# Changing a nanobody against a C40 family peptidase

The target was a C40 family peptidase from Actinomyces sp. HMSC065F11.

Target sequence: GLVVRVYADLGKPLNVRTAHQIITQAGTPIDQSALQPGDLIGFATPGSGHYHHIGIYAGKDPGGNRLMIHAPNVGGHVEQVPLDTAYWLGMQWQAVRI

Starting nanobody, numbered sequentially along its chain: EVQLVESGGGLVQAGGSLRLSCAASGFTVSDYTMYWYRQAPGKEREWVAAISSSGGTGYADSVKGRFTISRDNSKNTVYLQMNSLKPEDTAVYYCNVLLNPNGRPNRDYWGQGTQVTVSS

In silico complex, binder last:
């Protein structure tokens, strides 16, 4: 979805397509302490071992709130949302840098 | 070596309060999202609360308004203040962090747990 389209538009097409494939196979794993804007974040339900959603870390707003760009639905509109909400904080996540 | 050590559990009457502590070593708590989970007998482990590196907090609906997660960076420690406790809060409470010491995926680190028992 979103991540595949963004990288194709930038002239850097990915060989993988799913959130799980991107997080487990693409780029370089990034520790939470080293997160930078443009890094990809995959989310898994705790204990599942399967990344079912992916977004792009967008840095912080002027108030220091961490932001992510993602598409909530397949084929849906892209939106920017706060990361520090109960929904996202309740998931396990992994970051990668392409 | 990464370690998480929970403490502060015990027996308390319904309506009472407890404060749990999670002392961390081997990493800096303020660099990571830190989590509290709990597991009641016969149930799956469930998420309770989290505090992000930026200080943002999140809570499961079942504890929102009663529990508060916080941290003290000078002690490398995360806390869970539990107020208005109910018998349904009876569980072993675990501290958790996800670190990437060996690549993908992030590795889960868990403490030993601390028992909380709320009597009716």
């Amino acid at each position: 979805g979103l991540v595949v389209r963004v990288y194709a538009d930038l002239g850097k097409p990915l060989n993988v397509r799913t959130a799980h494939q991107i997080i487990t196979q693409a780029g370089t794993p990034i520790d939470q302490s080293a997160l930078q804007p443009g890094d990809l974040i995959g989310f898994a339900t705790p204990g599942s071992g399967h990344y079912h959603h992916i977004g792009i870390y967008a840095g912080k707003d002027p108030g220091g709130n961490r932001l992510m760009i993602h598409a909530p639905n397949v084929g849906g509109h892209v939106e920017q949302v706060p990361l520090d909400t109960a929904y996202w904080l309740g998931m396990q996540w992994q970051a990668v840098r392409i | 070596e990464v370690q998480l050590v929970e403490s502060g559990g015990g027996l308390v009457q319904a309506g009472g309060s407890l404060r749990l502590s999670c002392a961390a070593s081997g990493f800096t708590v303020s660099d990571y999202t830190m989590y509290w989970y709990r597991q009641a007998p016969g149930k799956e482990r469930e998420w309770v609360a989290a505090i992000s590196s930026s200080g943002g907090t999140g809570y499961a609906d079942s504890v929102k308004g009663r529990f508060t997660i916080s941290r003290d960076n000078s002690k490398n420690t995360v806390y869970l203040q539990m107020n208005s406790l109910k018998p349904e809060d009876t569980a072993v409470y675990y501290c958790n962090v996800l670190l990437n010491p060996n690549g993908r995926p992030n590795r889960d680190y868990w403490g030993q747990g601390t028992q909380v028992t709320v009597s009716s």

All structures were computer models, and their effects on binding were predicted rather than measured.

## 1. Position 31

Serine in place of the nanobody's Asp31, in CDR1, was predicted to impair binding. The aspartate had rested against target Ser33, a contact the shorter serine may have been unable to keep, although the mutant could not be placed reliably. The starting nanobody remained the parent, meaning the best design so far.

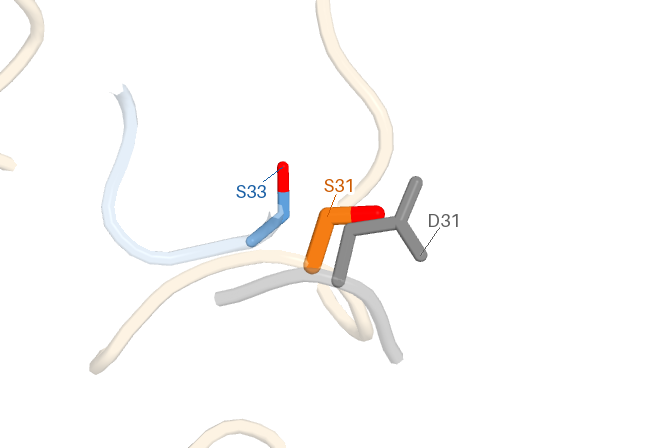
Serine in place of nanobody Asp31 near target Ser33, with the old side chain gray, the new one orange and the target blue. The close-ups each come from a single predicted structure, whose polar contacts are dashed; a bond that most other predictions lack is treated as absent in the text.

## 2. Position 33

Asparagine in place of Thr33, in CDR1, left predicted binding about the same. It kept the backbone hydrogen bond to target Gln32, and its amide added bonds to target Gln32 and Arg66. Nanobody Ser52 also met target Leu89. Polar groups give up water to pair with each other, which may explain why the extra bonds brought no clear gain. The change was not kept.

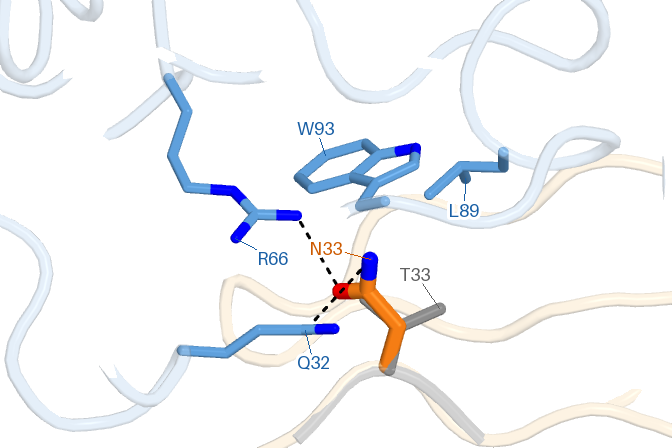
Asparagine in place of Thr33, with target Gln32, Arg66, Leu89 and Trp93.

## 3. Positions 32, 58 and 98

Arginine in place of Tyr32 (CDR1), tryptophan in place of Gly58 (CDR2) and threonine in place of Leu98 (CDR3) were together predicted to impair binding severely. In the parent, Tyr32 lay against target Asp31 and Gln32, hydrogen-bonding to the former. Gly58 grazed target Ala86 and Leu89, and Leu98 leaned on target Gln92. The mutant had no dependable bound model. Crowding by tryptophan was plausible, but no single change could be blamed, and all were dropped.

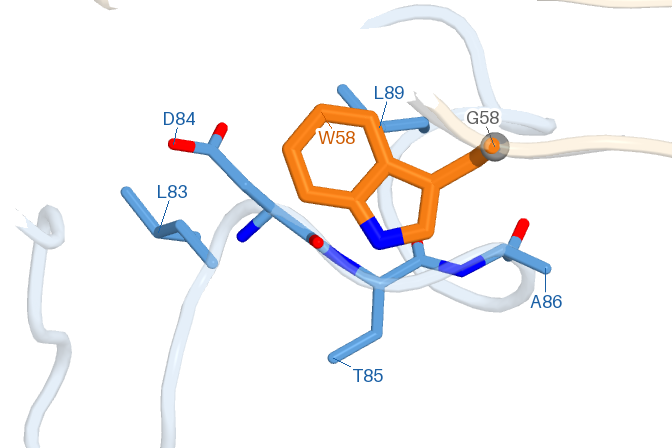
Tryptophan in place of Gly58, overlaid on the parent's pose beside target Asp84, Ala86 and Leu89.

## 4. Position 59

Methionine in place of Tyr59, in CDR2, was predicted to improve binding. Both the aromatic ring and the slimmer, flexible methionine only brushed target Ala86. Elsewhere, nanobody Arg104 lost its packing against target Thr24 and its hydrogen bonds to the backbone of target Ile23 and Ala26. The contacts did not explain the gain. This mutant became the parent.

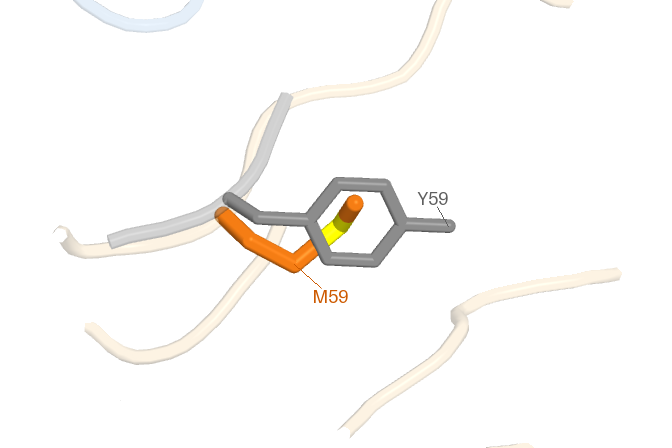
Methionine in place of Tyr59, with no target residue close enough to be drawn.

## 5. Position 33

On the Met59 parent, asparagine in place of Thr33 made no appreciable difference to predicted binding. The backbone bond to target Gln32 persisted, the amide bonded to target Arg66, and nanobody Ser52 settled against target Asp84 and Leu89. Again, added contacts did not amount to a better design, and the parent stood.

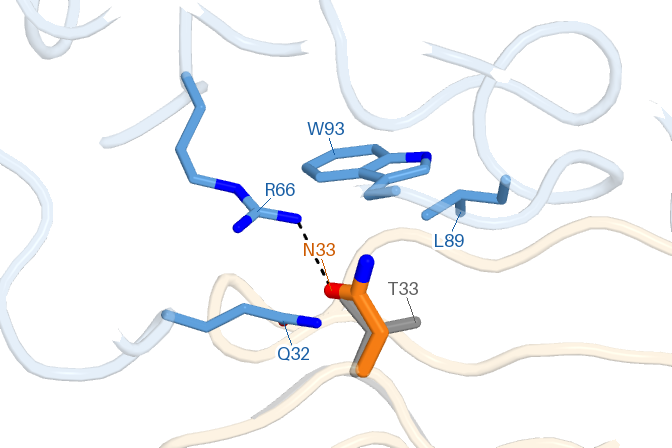
Asparagine in place of Thr33, with target Gln32, Arg66, Leu89 and Trp93.

## 6. Position 32

Glutamine in place of Tyr32 was predicted to impair binding greatly. The tyrosine had hydrogen-bonded to target Asp31 and Ser33 while lying against target Asp31 and Gln32. No convincing complex emerged for the mutant, which was discarded. Glutamine can also form hydrogen bonds, so the loss of nonpolar surface may have mattered more.

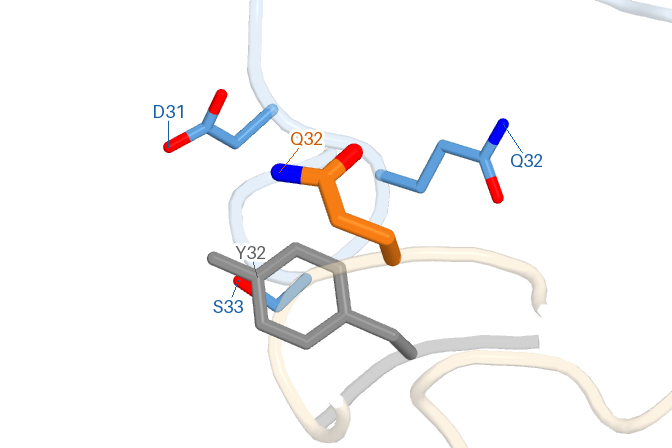
Glutamine in place of Tyr32, with target Asp31, Gln32 and Ser33.

## 7. Positions 32, 33 and 98

This mutant combined methionine in place of Tyr32, asparagine in place of Thr33 and tyrosine in place of Leu98, and it was predicted to improve binding. Leu98 had touched only target Gln92, whereas the larger tyrosine spread across target Tyr51, Gln92 and Trp93 and hydrogen-bonded to Tyr51. Asn33 bonded to target Gln32 through its side chain rather than its backbone, and rested on target Trp93. Met32 gave up the old tyrosine's bonds and merely skimmed target Gln32.

Elsewhere, nanobody Ser53 gained a hydrogen bond to target Arg66. Nanobody Asp31 bonded to target Ser33 but approached the like charge of target Asp31. Nanobody Asn100 lost contact with that target aspartate, and nanobody Asn106 lost a bond to target Gln94. Tyrosine's broader reach was a plausible source of the gain, though this mutant alone could not separate the changes. All three passed into the new parent.

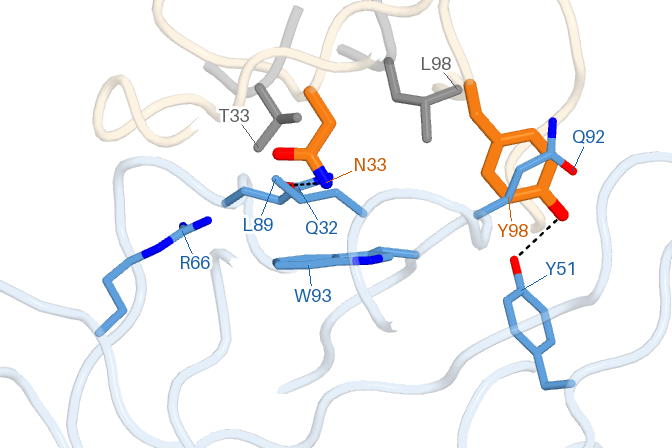
Tyrosine in place of Leu98 and asparagine in place of Thr33, with target Gln32, Tyr51, Arg66, Gln92 and Trp93.

## 8. Positions 54, 59 and 98

Arginine in place of Ser54, leucine in place of Met59 and leucine in place of Tyr98 were jointly predicted to impair binding sharply. Ser54, in CDR2, had hydrogen-bonded to target Arg66 and Asp84, so arginine may have brought bulk and positive charge too near Arg66. Met59 had scarcely reached the target, while Tyr98 had supplied broad aromatic packing. The mutant's placement was uncertain and the causes inseparable, and the parent was retained.

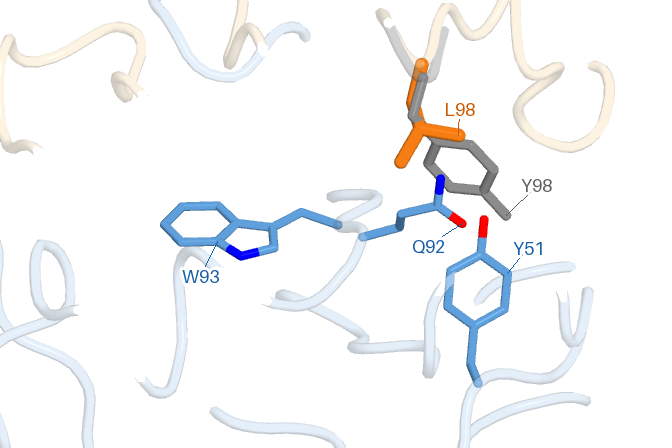
Leucine in place of Tyr98, overlaid on the parent's pose beside target Tyr51, Gln92 and Trp93.

## 9. Position 98

On its own, leucine in place of Tyr98 was predicted to impair binding greatly. Leucine still met target Gln92 but no longer reached target Tyr51 or Trp93. Among other shifts, nanobody Arg104 lost its bond to the backbone of target Ile23. Isolating this change supported the idea that tyrosine's long, flat side chain mattered in this parent, and Tyr98 stayed.

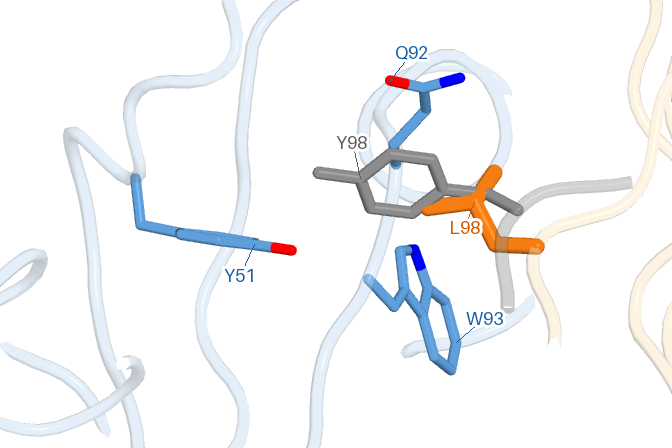
Leucine in place of Tyr98, with target Tyr51, Gln92 and Trp93.

## 10. Position 104

Serine in place of Arg104, in CDR3, was predicted to impair binding. Arginine had hydrogen-bonded to the target backbone at Ile23, Thr24, Ala26 and Gly27, where a helix runs into a loop, and had lain along target Thr24, Gln25 and Pro29. Exposed carbonyl oxygens at a helix end generally suit arginine's positive, hydrogen-donating tip. Serine appeared too short to reach them and only grazed Pro29, so Arg104 was kept.

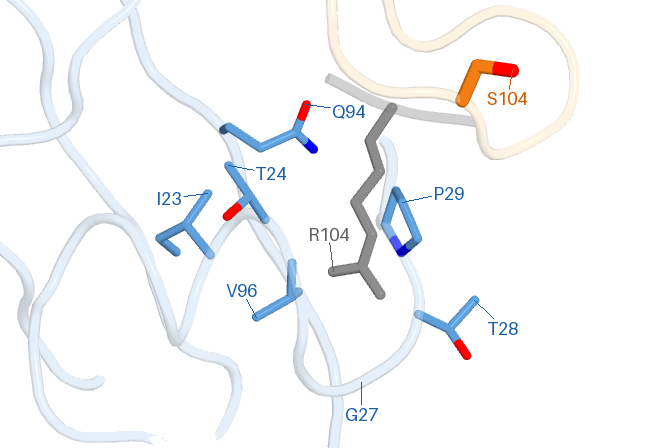
Serine in place of Arg104, with target Ile23, Thr24, Gly27 and Pro29.

## 11. Position 50

Putting leucine in place of Ala50, in CDR2, was predicted to impair binding severely. Alanine's methyl group had already sat against target Leu89. The mutant gave no trustworthy bound arrangement, suggesting that this hydrophobic contact lacked room for a larger side chain. The parent kept its alanine.

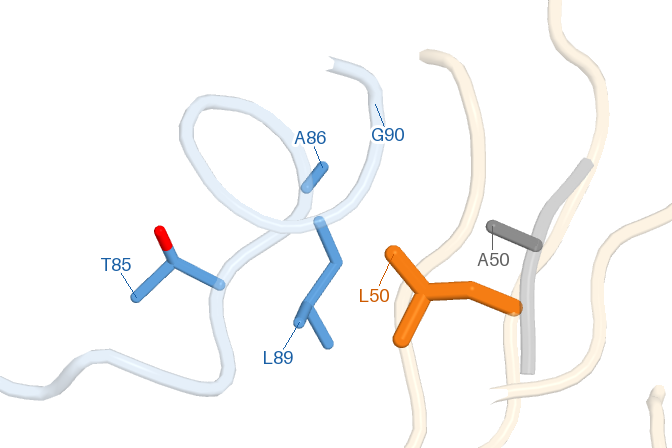
Leucine in place of Ala50, with target Thr85, Ala86, Leu89 and Gly90.

## 12. Position 52

Isoleucine in place of Ser52, also in CDR2, was predicted to impair binding by a wide margin. Serine had hydrogen-bonded to target Asp84. Isoleucine has no hydroxyl and would probably press a branched, nonpolar group against that charge, though no reliable model showed this. The change was rejected.

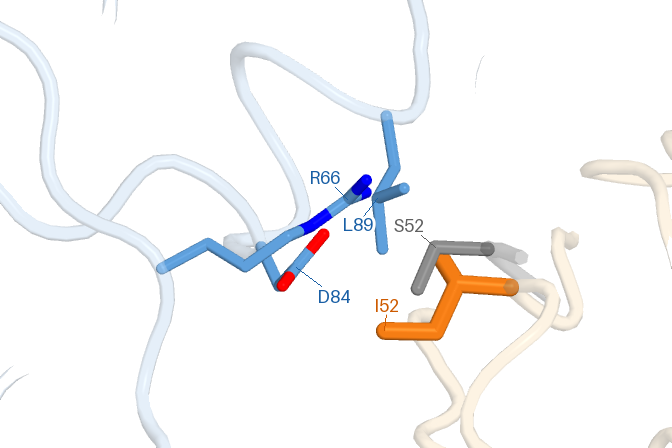
Isoleucine in place of Ser52, with target Arg66, Asp84 and Leu89.

## 13. Position 104

Proline in place of Arg104 was predicted to impair binding greatly. It still touched target Thr24 and Pro29 but made none of arginine's bonds to the target backbone. Nanobody Tyr98 also parted from target Trp93, and nanobody Asn106 lost its backbone bond to target Gln94. Proline's rigid ring may have distorted CDR3, which would explain a larger penalty than serine's. The parent was unchanged.

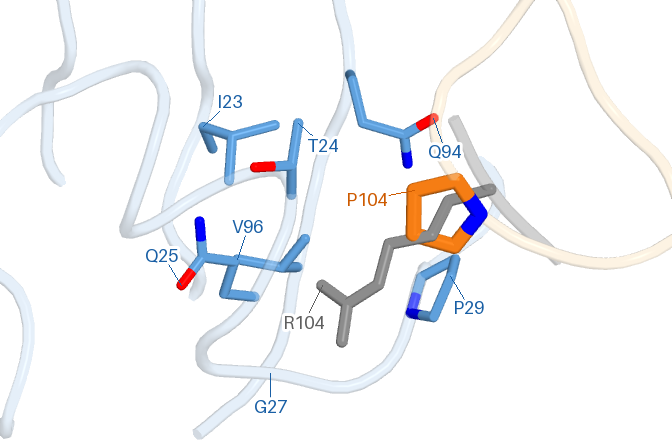
Proline in place of Arg104, with target Ile23, Thr24, Gly27, Pro29 and Gln94.

## 14. Position 53

Aspartate in place of Ser53, in CDR2, was predicted to improve binding. Where serine had hydrogen-bonded to target Arg66, aspartate formed a salt bridge. It also hydrogen-bonded to target Gln32 and nestled against that residue and target Ser33. Nanobody Tyr35 gained contact with target Gln92, while the bonds from nanobody Asp31 to target Ser33 and from nanobody Ser54 to target Arg66 disappeared. Pairing opposite charges probably helped outweigh those losses, and this mutant became the parent.

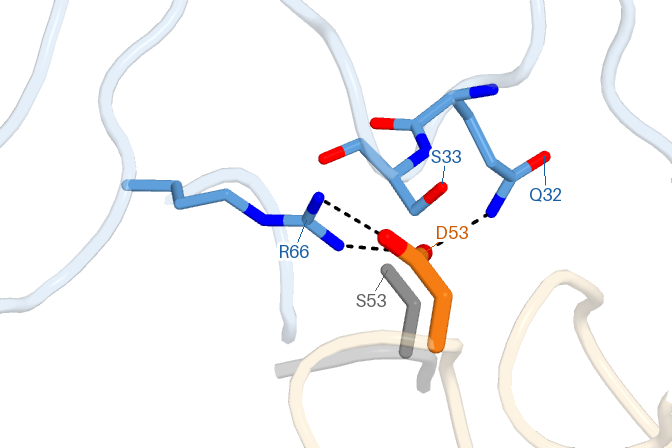
Aspartate in place of Ser53, with target Gln32, Ser33 and Arg66.

## 15. Positions 52, 57 and 58

Within CDR2, tyrosine in place of Ser52, alanine in place of Thr57 and histidine in place of Gly58 were together predicted to impair binding severely. Ser52 had bonded to target Asp84, Thr57 had lightly touched target Asp84 and Leu89, and Gly58 had skimmed target Ala86 and Leu89. The new rings may have crowded this patch, but the mutant could not be positioned with confidence and no change was isolated. None was carried forward.

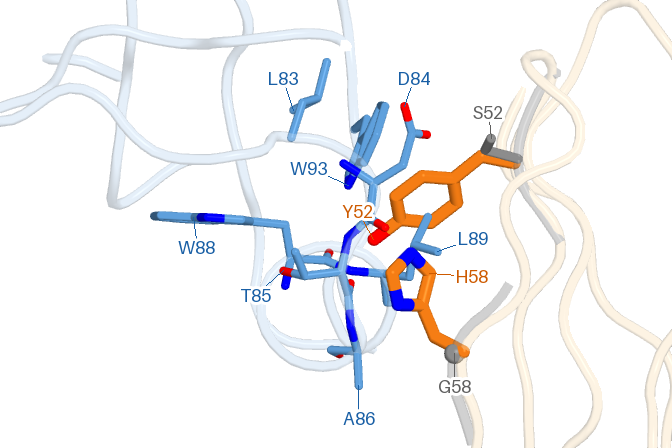
Tyrosine in place of Ser52 and histidine in place of Gly58, overlaid on the parent's pose near target Asp84, Ala86 and Leu89.

## 16. Position 98

On the Asp53 parent, leucine in place of Tyr98 was predicted to impair binding sharply. Here the tyrosine lay against target Tyr51 and Gln92 without a hydrogen bond, yet replacing it left no credible complex. This suggested that the ring's packing mattered even without a bond from its hydroxyl. Tyr98 was retained.

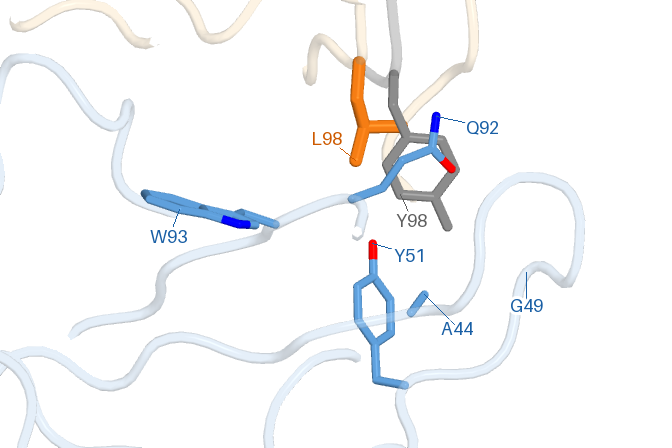
Leucine in place of Tyr98, with target Ala44, Gly49, Tyr51, Gln92 and Trp93.

## 17. Position 32

Tyrosine in place of Met32, restoring the starting residue, was predicted to impair binding. Methionine had hardly touched target Gln32, whereas tyrosine hydrogen-bonded to target Asp31. Nanobody Asp31 gained contact with target Ser33, but nanobody Tyr35 drew away from target Gln92. These contacts did not clearly explain the result, though flexible methionine may have better accommodated the other accumulated changes. Met32 stayed.

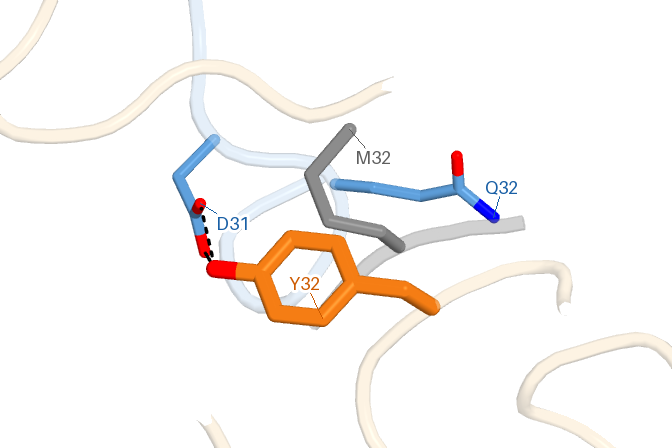
Tyrosine in place of Met32, with target Asp31 and Gln32.

## The resulting nanobody

The best design overall was mutant 14: EVQLVESGGGLVQAGGSLRLSCAASGFTVSDMNMYWYRQAPGKEREWVAAISDSGGTGMADSVKGRFTISRDNSKNTVYLQMNSLKPEDTAVYYCNVYLNPNGRPNRDYWGQGTQVTVSS

It differed from the start by carrying Met32, Asn33, Asp53, Met59 and Tyr98. It was predicted to bind far better than the starting nanobody, with moderate confidence in its modelled interface.

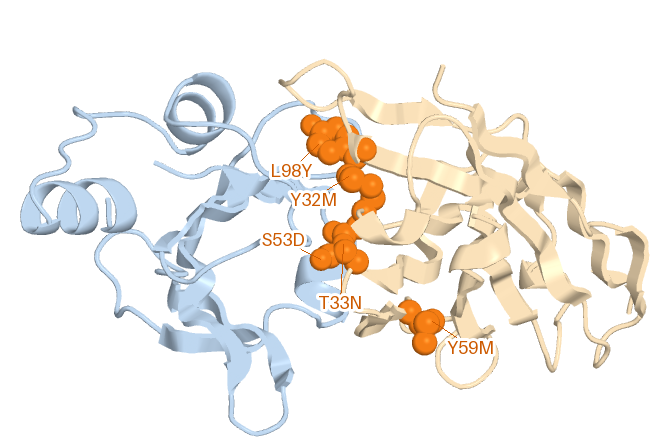
The whole final complex, with the target pale blue, the nanobody pale orange and the side chains that differ from the start as orange spheres.

## What this target wants from a binder

In CDR3, the predictions favored an aromatic tyrosine at position 98, lying against target Tyr51 and Gln92, and a long, hydrogen-donating arginine at 104, reaching the target backbone from Ile23 to Gly27. In CDR2, they favored a negative charge at 53 opposite target Arg66, a small hydrogen-bonding residue at 52 beside target Asp84, and a small nonpolar one at 50 against target Leu89.

Other nanobody residues supported the modelled interface without being tested individually. Tyr35, Tyr37 and Trp47 supplied aromatic packing around target Met91, Pro46 and Leu89, respectively. Ser54 bonded to target Asp84, and Asn106 and Asp108 bonded to the target strand from Gln92 to Gln94. Methionine was preferred to tyrosine at 59 and, in the final setting, at 32, for reasons the contacts left unclear. Asparagine at 33 was neutral alone.

The predictions argued against extra bulk at 50 or 52, serine at 31, glutamine at 32, serine or proline at 104, and a return to leucine at 98 once Met32 and Asn33 were present. Added hydrogen bonds alone did not ensure better predicted binding, and the best-supported gains came with side chains whose size or charge complemented the target surface in front of them.